# Minibinder variants against a pectinesterase inhibitor domain-containing protein

The binder covered a largely helical surface of its target, a pectinesterase inhibitor domain-containing protein. Aromatic and aliphatic side chains lay there among polar and charged ones, and the target's hydrophobic N-terminal stretch formed part of the site.

Target sequence: MGIFRRLPLYITLAAVVFTFLPSPPFPSAAAAADGKLNLATQVCKNTPNPNFCRAVVFSDPRAADADRVVLAYIVFGQTYVNTTSTQTYIASKIKSIEASGGGESGELKGLRKCRAYYEEANRTLIHDMLQNLDSESYYGFDKASVNVEDQARACRKDLGGASPMTEKNDDLIELAKICYAVSLLFPYGG

Starting minibinder, 66 residues: MERMLDGLQKGLSLEGVEVTPEQRQKLREAFEEAKRELGPEGFFKYFIRLINIPEYFEGVKEFLKE

In silico complex, binder last:
Amino acid sequence: MGIFRRLPLYITLAAVVFTFLPSPPFPSAAAAADGKLNLATQVCKNTPNPNFCRAVVFSDPRAADADRVVLAYIVFGQTYVNTTSTQTYIASKIKSIEASGGGESGELKGLRKCRAYYEEANRTLIHDMLQNLDSESYYGFDKASVNVEDQARACRKDLGGASPMTEKNDDLIELAKICYAVSLLFPYGG
Amino acid sequence: MERMLDGLQKGLSLEGVEVTPEQRQKLREAFEEAKRELGPEGFFKYFIRLINIPEYFEGVKEFLKE
Repeated sequence: MGIFRRLPLYITLAAVVFTFLPSPPFPSAAAAADGKLNLATQVCKNTPNPNFCRAVVFSDPRAADADRVVLAYIVFGQTYVNTTSTQTYIASKIKSIEASGGGESGELKGLRKCRAYYEEANRTLIHDMLQNLDSESYYGFDKASVNVEDQARACRKDLGGASPMTEKNDDLIELAKICYAVSLLFPYGG
Repeated sequence: MERMLDGLQKGLSLEGVEVTPEQRQKLREAFEEAKRELGPEGFFKYFIRLINIPEYFEGVKEFLKE
């Protein structure tokens, strides 16, 4: 029976702590060159970094024909995946520092604060964005997107400018701004 | 469940993988088992990762070849 033998791939993913998996790289934005006006392209024009937006959005083949709901799934989903990847990194780094006897360093204190900030970003993305999108409750995506951005900015402020957390915080800030641009497609909750 | 399977089947179709009714049932059974192990919210989180991480999405294609 092949179904249960292959199921371990995703049970393994569910049971394994992914603290050591790198974030997937974003694909290039080349697919946006089809030249047709589409909603995804219009949304990306309204973000501070349209090239980054296009790279994120068009990594999903559904983007070219996405309505506002599909586009929200793509962007909120990509933001959630990025958030969880950073959470994995933070947890791994905290564990590594604690194991080496560095338990009271300023870096460790900043990382513990960032752990809490990213837990809140995760909760917001799941409960206030993706689950609400799934239940067709389209209220509050603008406030939720700002909340996600605020968590990344708080981590950046409290931890300071060290790689790779600087890049991870900046990525989440940019992703949250895409989420915000998408949220404007839902001005009255539907 | 069916909405998630529809979305996954659409994504696979866009990449040239056609899902037979038997393969769809295979996916449904695997996802129902995952839902039992992770709970509804845990499975939702897992599914979001599955559809958005290319390595995991490729794992679905391998799963269907069995």

Nothing was measured in the laboratory; all structures and effects on binding were computed. Each variant was made from the best design so far, called the template, and compared with it.

## 1. E33I and Y46V

For this binder, E33I with Y46V was predicted to hinder binding. In the template, Tyr46 on helix 3 rested against target Tyr10, which Glu33 on binder helix 2 only grazed. The variant could not be placed reliably on the target, so its contacts offered no explanation.

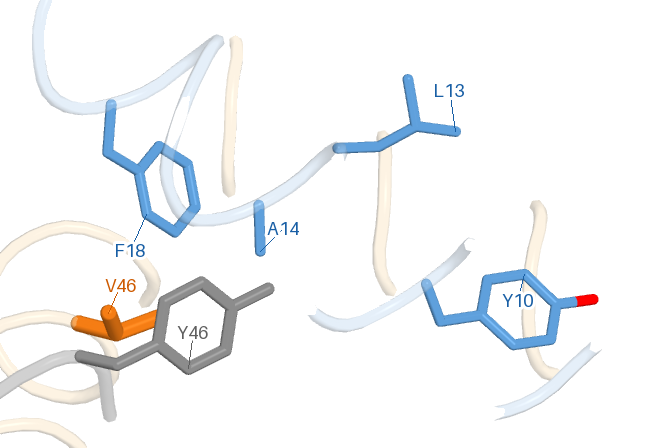
Y46V near target Tyr10, Leu13, Ala14 and Phe18, with the old side chain gray, the new one orange and target residues blue. In every panel, a dashed line is a polar contact in that particular model; the discussion ignores those that don't recur across predictions.

## 2. E33N and E66D

The bottom line on E33N with E66D was that predicted binding hardly changed. The binder's terminal Glu66 had formed a salt bridge with target Arg6. Aspartate keeps that charge on a shorter side chain, but the pose was too uncertain to tell whether the bridge survived. The template was retained.

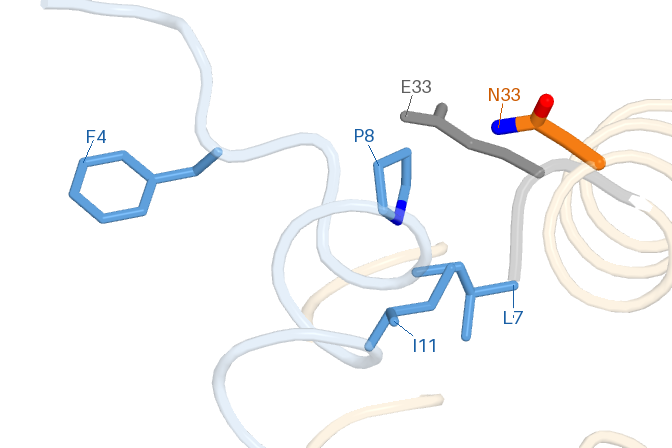
E33N with target Phe4, Leu7, Pro8 and Ile11.

## 3. G7I and Y46A

With G7I and Y46A applied, modelled binding was greatly enhanced. On binder helix 1, Gly7 had lacked a stable contact, whereas Ile7 packed against target Tyr73. Position 46 left target Tyr10 for Ala14 and Ala15, the pose shifted, and binder Arg3 gained a hydrogen bond to target Tyr138.

Added hydrophobic surface on one helix and less bulk on another may have allowed a closer fit, though neither substitution was tested alone. Both were carried forward.

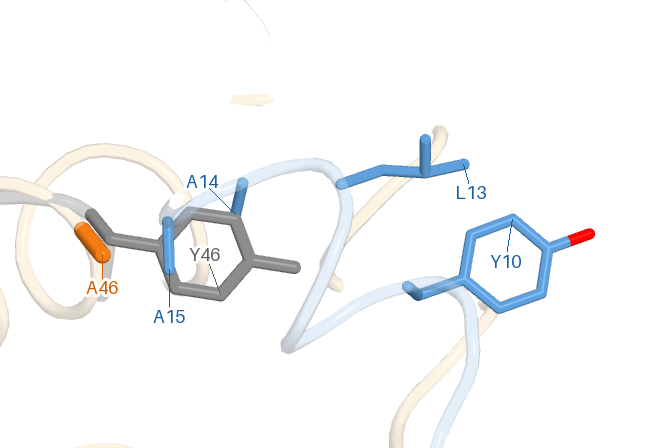
Y46A with target Tyr10, Leu13, Ala14 and Ala15.

## 4. G59V

For the G59V variant, the interface was predicted to bind worse. Gly59 on binder helix 4 had skimmed target Tyr10, while valine met target Thr12 in an altered pose. Binder helix 2 gained hydrophobic contacts, so the loss had no obvious cause, although the branched side chain may have forced a poorer overall fit.

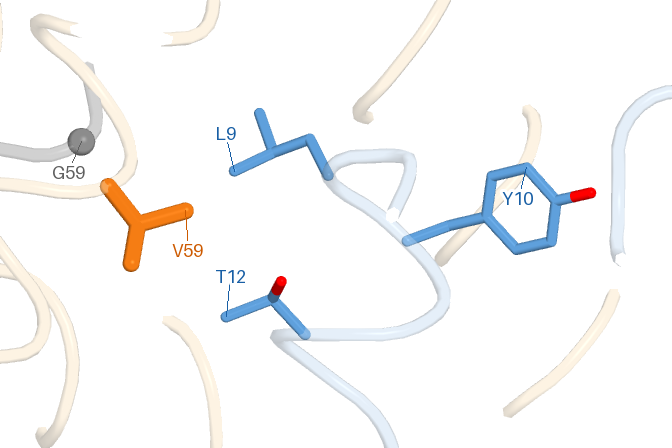
G59V with target Leu9, Tyr10 and Thr12.

## 5. F44D

The F44D substitution sharply reduced computed affinity. Phe44 on binder helix 3 had lain against target Leu130, Gln131 and Asp134. Aspartate kept only the last of these partners, bringing like charges together, and the binder moved. Lost hydrophobic packing and charge repulsion probably both contributed.

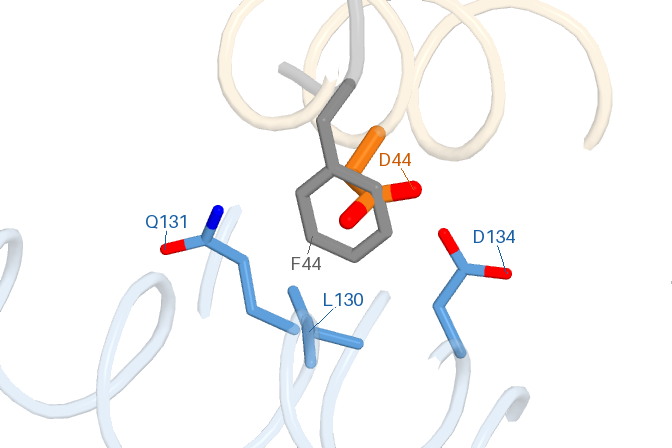
F44D with target Leu130, Gln131 and Asp134.

## 6. F31I

When F31I was assessed, the binder fell far below the template in predicted binding. Phe31 on binder helix 2 had reached target Ile11, but isoleucine found no lasting partner. As the pose changed, binder Lys10 lost target Val70 and moved its salt bridge from target Asp67 to Asp65. The larger ring may also have supported the binder's own fold.

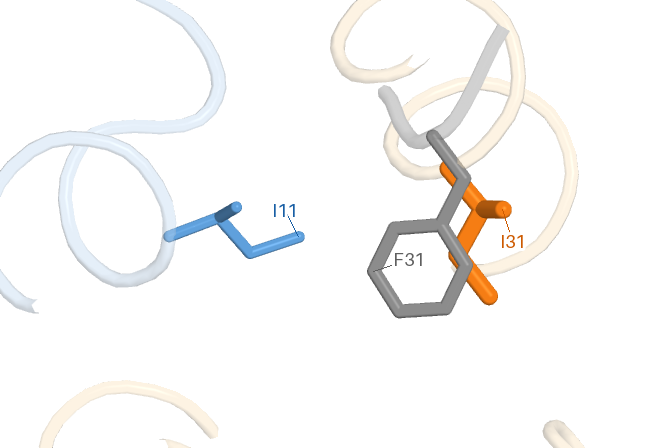
F31I with target Ile11.

## 7. N52M

For this binder, N52M was predicted to help binding. Asn52 on binder helix 3 had touched target Gly77, and methionine extended the contact to target Ile74 and Gln78. Glycine leaves a shallow hollow on a helix, which a flexible nonpolar side chain plausibly filled better than a short amide.

Binder Phe44 also picked up target Ile126, although binder Arg3 and Lys10 lost polar contacts. This variant became the template.

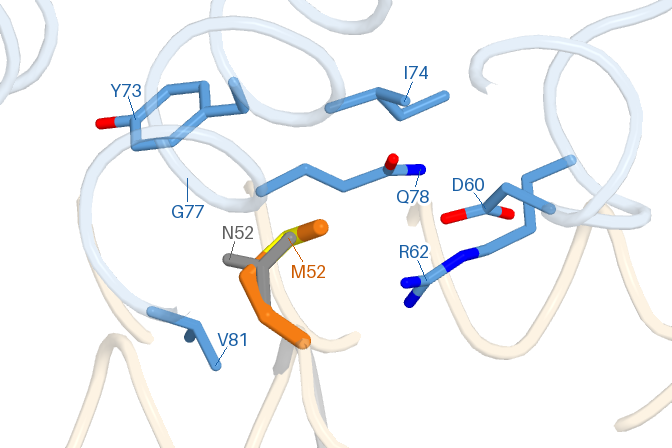
N52M with target residues including Ile74, Gly77 and Gln78.

## 8. E33N and F57D

The bottom line on E33N with F57D was much poorer predicted binding. Binder Glu33 had leaned on target Arg5, and Phe57 on binder helix 4 had brushed target Arg62. Neither replacement held a target contact, and helix 1 settled differently around target Arg62. This variant alone could not separate the two effects.

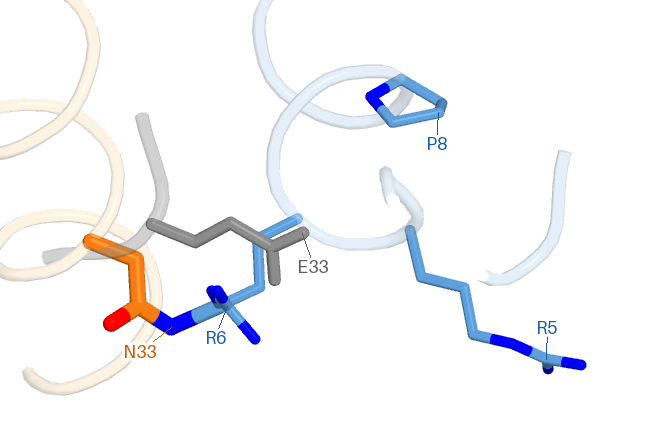
E33N with target Arg5, Arg6 and Pro8.

## 9. I53R

With I53R applied, expected binding was greatly reduced. Ile53, in the loop after binder helix 3, had packed against target Val81. Arginine lay against target Pro24 instead, and the binder shifted. A long, charged side chain was probably a poor substitute in a compact hydrophobic pairing.

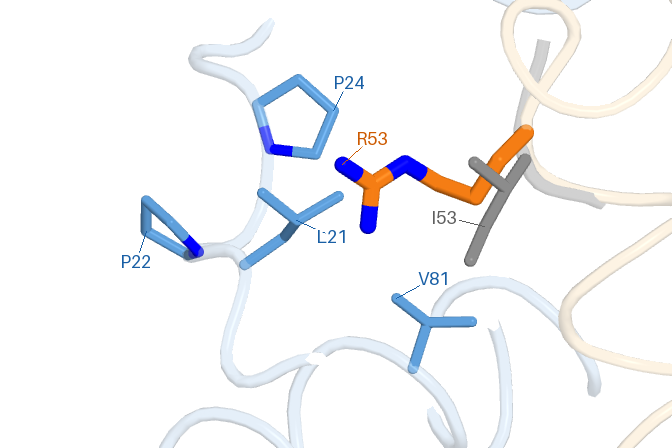
I53R with target Leu21, Pro22, Pro24 and Val81.

## 10. I48F

For the I48F variant, the modelled interface bound far worse. Ile48 on binder helix 3 had nestled among target Tyr73, Tyr80 and Leu130. Phenylalanine exchanged target Tyr80 for Gly77 and the pose changed. Since both side chains are hydrophobic, size and shape were the likely problem.

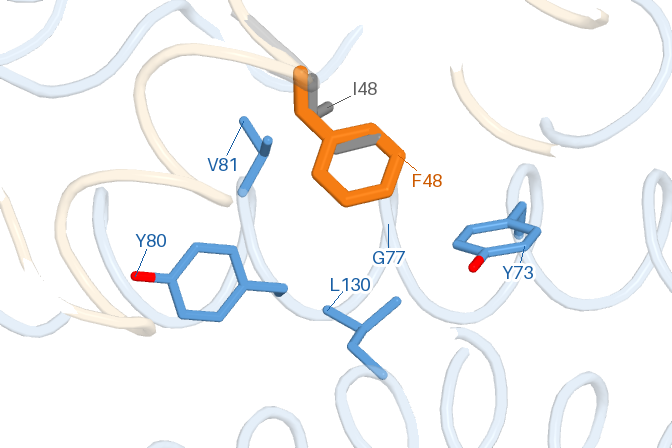
I48F with target Tyr73, Gly77, Tyr80 and Leu130, the old binder superimposed on the new pose.

## 11. M4Q and M52Q

Together, M4Q and M52Q strongly reduced predicted affinity. On binder helix 1, Gln4 turned a glancing contact with target Asp134 into a hydrogen bond. Binder Gln52 bonded to the backbone of target Tyr73 and stayed on Gly77, but lost Ile74 and Gln78. The new hydrogen bonds apparently did not repay the lost nonpolar packing, though the share of each substitution remained unknown.

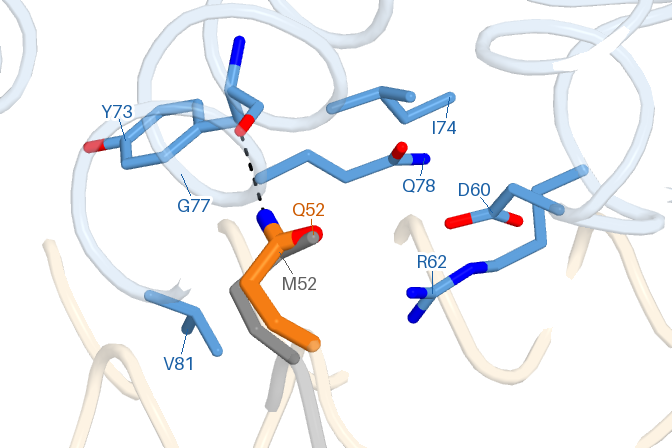
M52Q with target residues including Tyr73, Ile74, Gly77 and Gln78.

## 12. F57D

Assessed alone, F57D left the binder far behind the template in computed binding. The light contact with target Arg62 disappeared and the pose moved, so this substitution could have sufficed for the loss in variant 8. So faint a contact hardly explained the effect; the ring may have helped hold the binder's helices together.

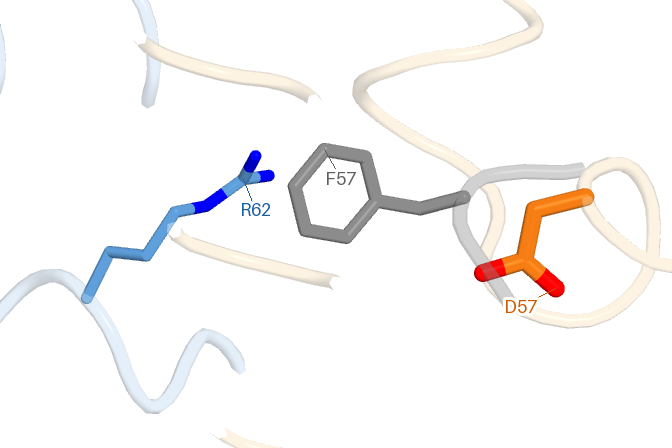
F57D with target Arg62.

## 13. E41D and M52N

For this binder, E41D with M52N was expected to hinder binding. Glu41 on binder helix 3 had hydrogen-bonded to target His127, whereas the shorter aspartate only grazed target Gln131. Binder Asn52 kept target Gly77 but gave up Ile74 and Gln78. That reversal agreed with variant 7 and left the effect of E41D unresolved.

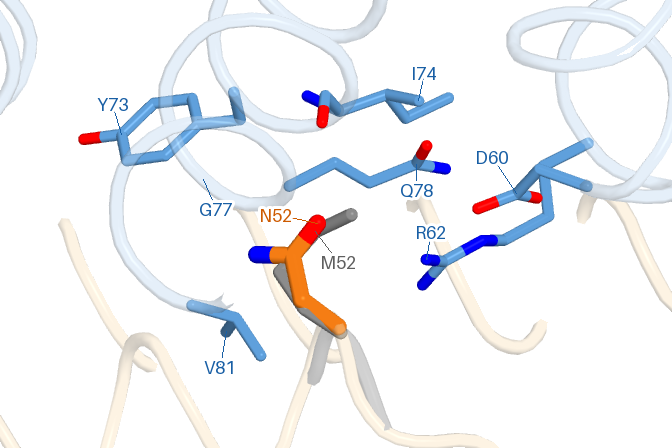
M52N with target residues including Ile74, Gly77 and Gln78.

## 14. F31I and F63I

For F31I with F63I, the bottom line was far poorer modelled binding. Phe63 on binder helix 4 had rested on target Leu7, while isoleucine scarcely reached target Tyr10 in a shifted pose. Binder position 31 had no stable target contact before or after. F31I had already been costly alone, so disturbed packing within the binder was a plausible contributor.

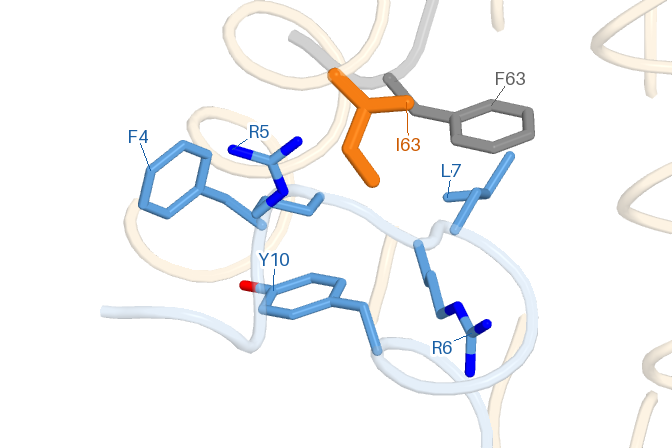
F63I with target Phe4, Arg5, Arg6, Leu7 and Tyr10.

## 15. G11L

With G11L applied, predicted binding was enhanced. Gly11 on binder helix 1 had only just reached target Arg62, whereas leucine packed against it, perhaps along the aliphatic part of its side chain. In the adjusted pose, binder Ile7 gained target Val70, and binder Glu15 no longer sat near the like charge of target Asp60. Better packing and less repulsion may both have helped, and G11L joined the template.

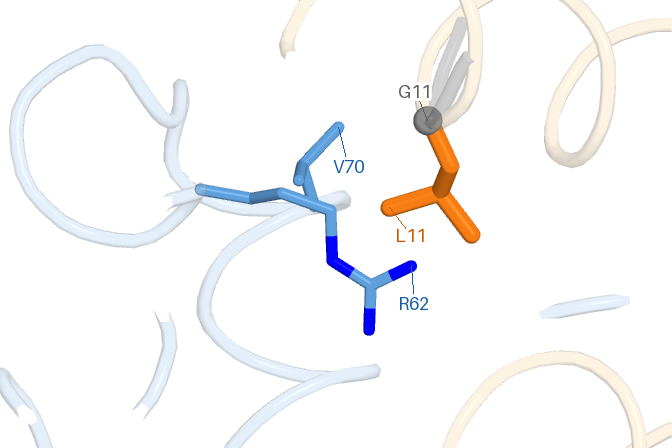
G11L with target Arg62 and Val70.

## 16. E66Q

For the E66Q variant, the interface was computed to bind about as well as before. Binder Glu66 had no persistent partner in this template, and glutamine formed a hydrogen bond to the backbone of target Arg5 as the pose shifted. A bond at a presumably mobile chain end may have been worth little, and the substitution was not kept.

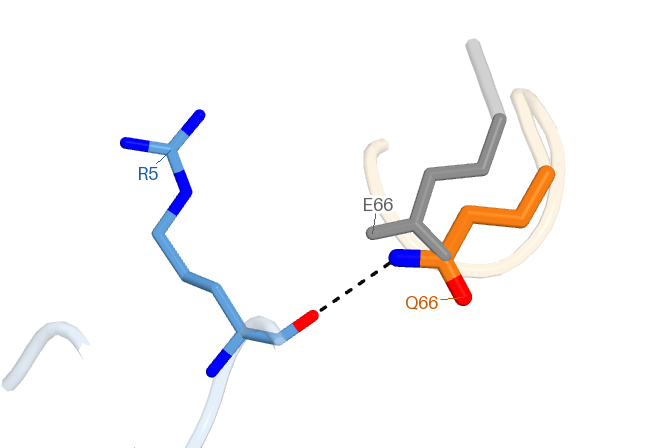
E66Q with target Arg5.

## 17. E37V and I51W

The E37V and I51W substitutions greatly reduced predicted affinity. Position 37 on binder helix 2 made no consistent contact in either form. On binder helix 3, Trp51 preserved the backbone hydrogen bond to target Arg62 and added packing on target Tyr73. However, binder Ile48 lost that tyrosine and binder Met52 lost target Ile74. The bulky indole may have crowded its neighbors, though a cost from E37V could not be excluded.

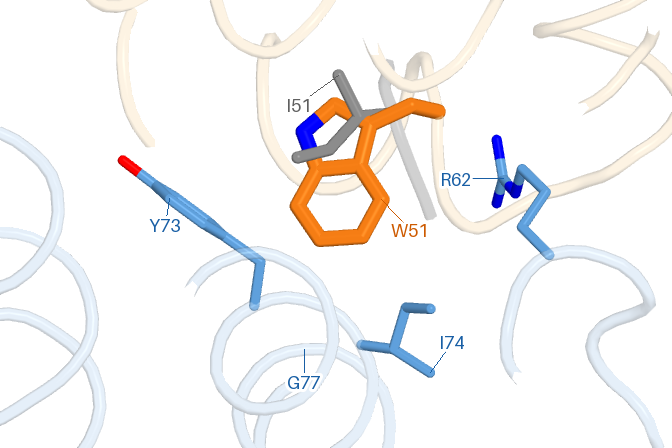
I51W with target Arg62, Tyr73, Ile74 and Gly77.

## 18. F44Y

When F44Y was assessed, the binder underperformed the template in predicted binding. Tyrosine retained the packing on target Ile126, Leu130, Gln131 and Asp134 and added a hydrogen bond to the Leu130 backbone. The pose shifted, however, and binder Ile48 lost target Tyr73. Accommodating the hydroxyl probably cost more than its bond returned.

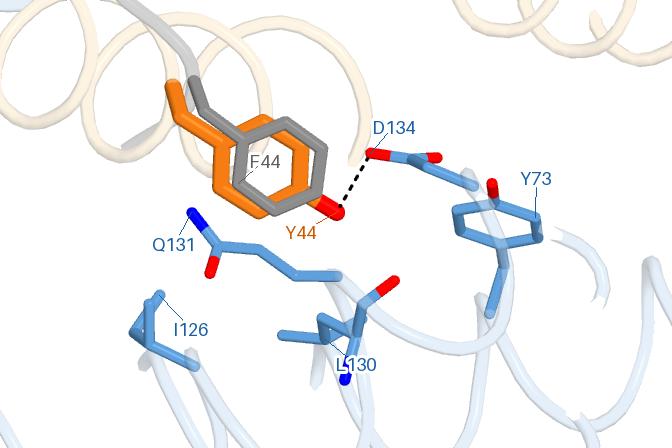
F44Y with target Tyr73, Ile126, Leu130, Gln131 and Asp134.

## The best design

The best design was variant 15, which carried G7I, G11L, Y46A and N52M. It had a confidently modelled interface and was predicted to bind far better than the start.

Final sequence: MERMLDILQKLLSLEGVEVTPEQRQKLREAFEEAKRELGPEGFFKAFIRLIMIPEYFEGVKEFLKE

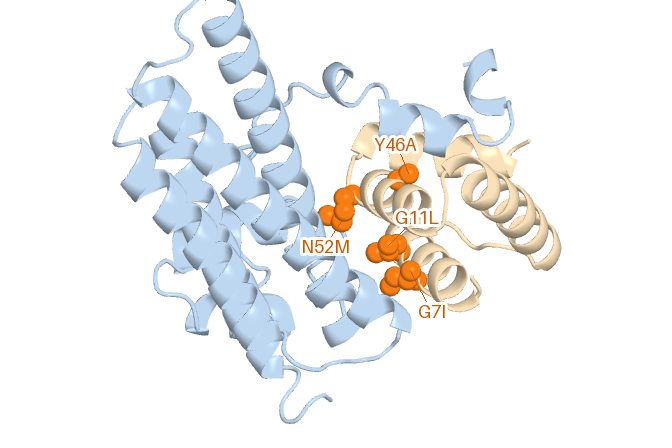
The whole final complex, with the target pale blue, the binder pale orange and side chains that differ from the start as orange spheres.

## What the target wanted from a binder

The predictions favored closely fitted nonpolar side chains on binder helix 3: phenylalanine at 44 against target Ile126 and Leu130, isoleucine at 48 among target Tyr73, Tyr80 and Leu130, and methionine at 52 across target Ile74, Gly77 and Gln78. On helix 1 they favored leucine at 11 against target Arg62. Isoleucine at 7, on target Val70 and Tyr73, was favored jointly with a small alanine at 46. Binder Arg3, Glu15 and Glu41 supplied polar links to target Asp134, Arg62 and His127, respectively, although none was varied alone.

The predictions also favored keeping binder Phe31, Ile53, Phe57 and Gly59, despite their limited contact with the target. They disfavored charge at 44, 53 or 57, larger side chains at 44, 48 and possibly 51, and amides at 52. New hydrogen bonds generally did not make up for lost hydrophobic packing.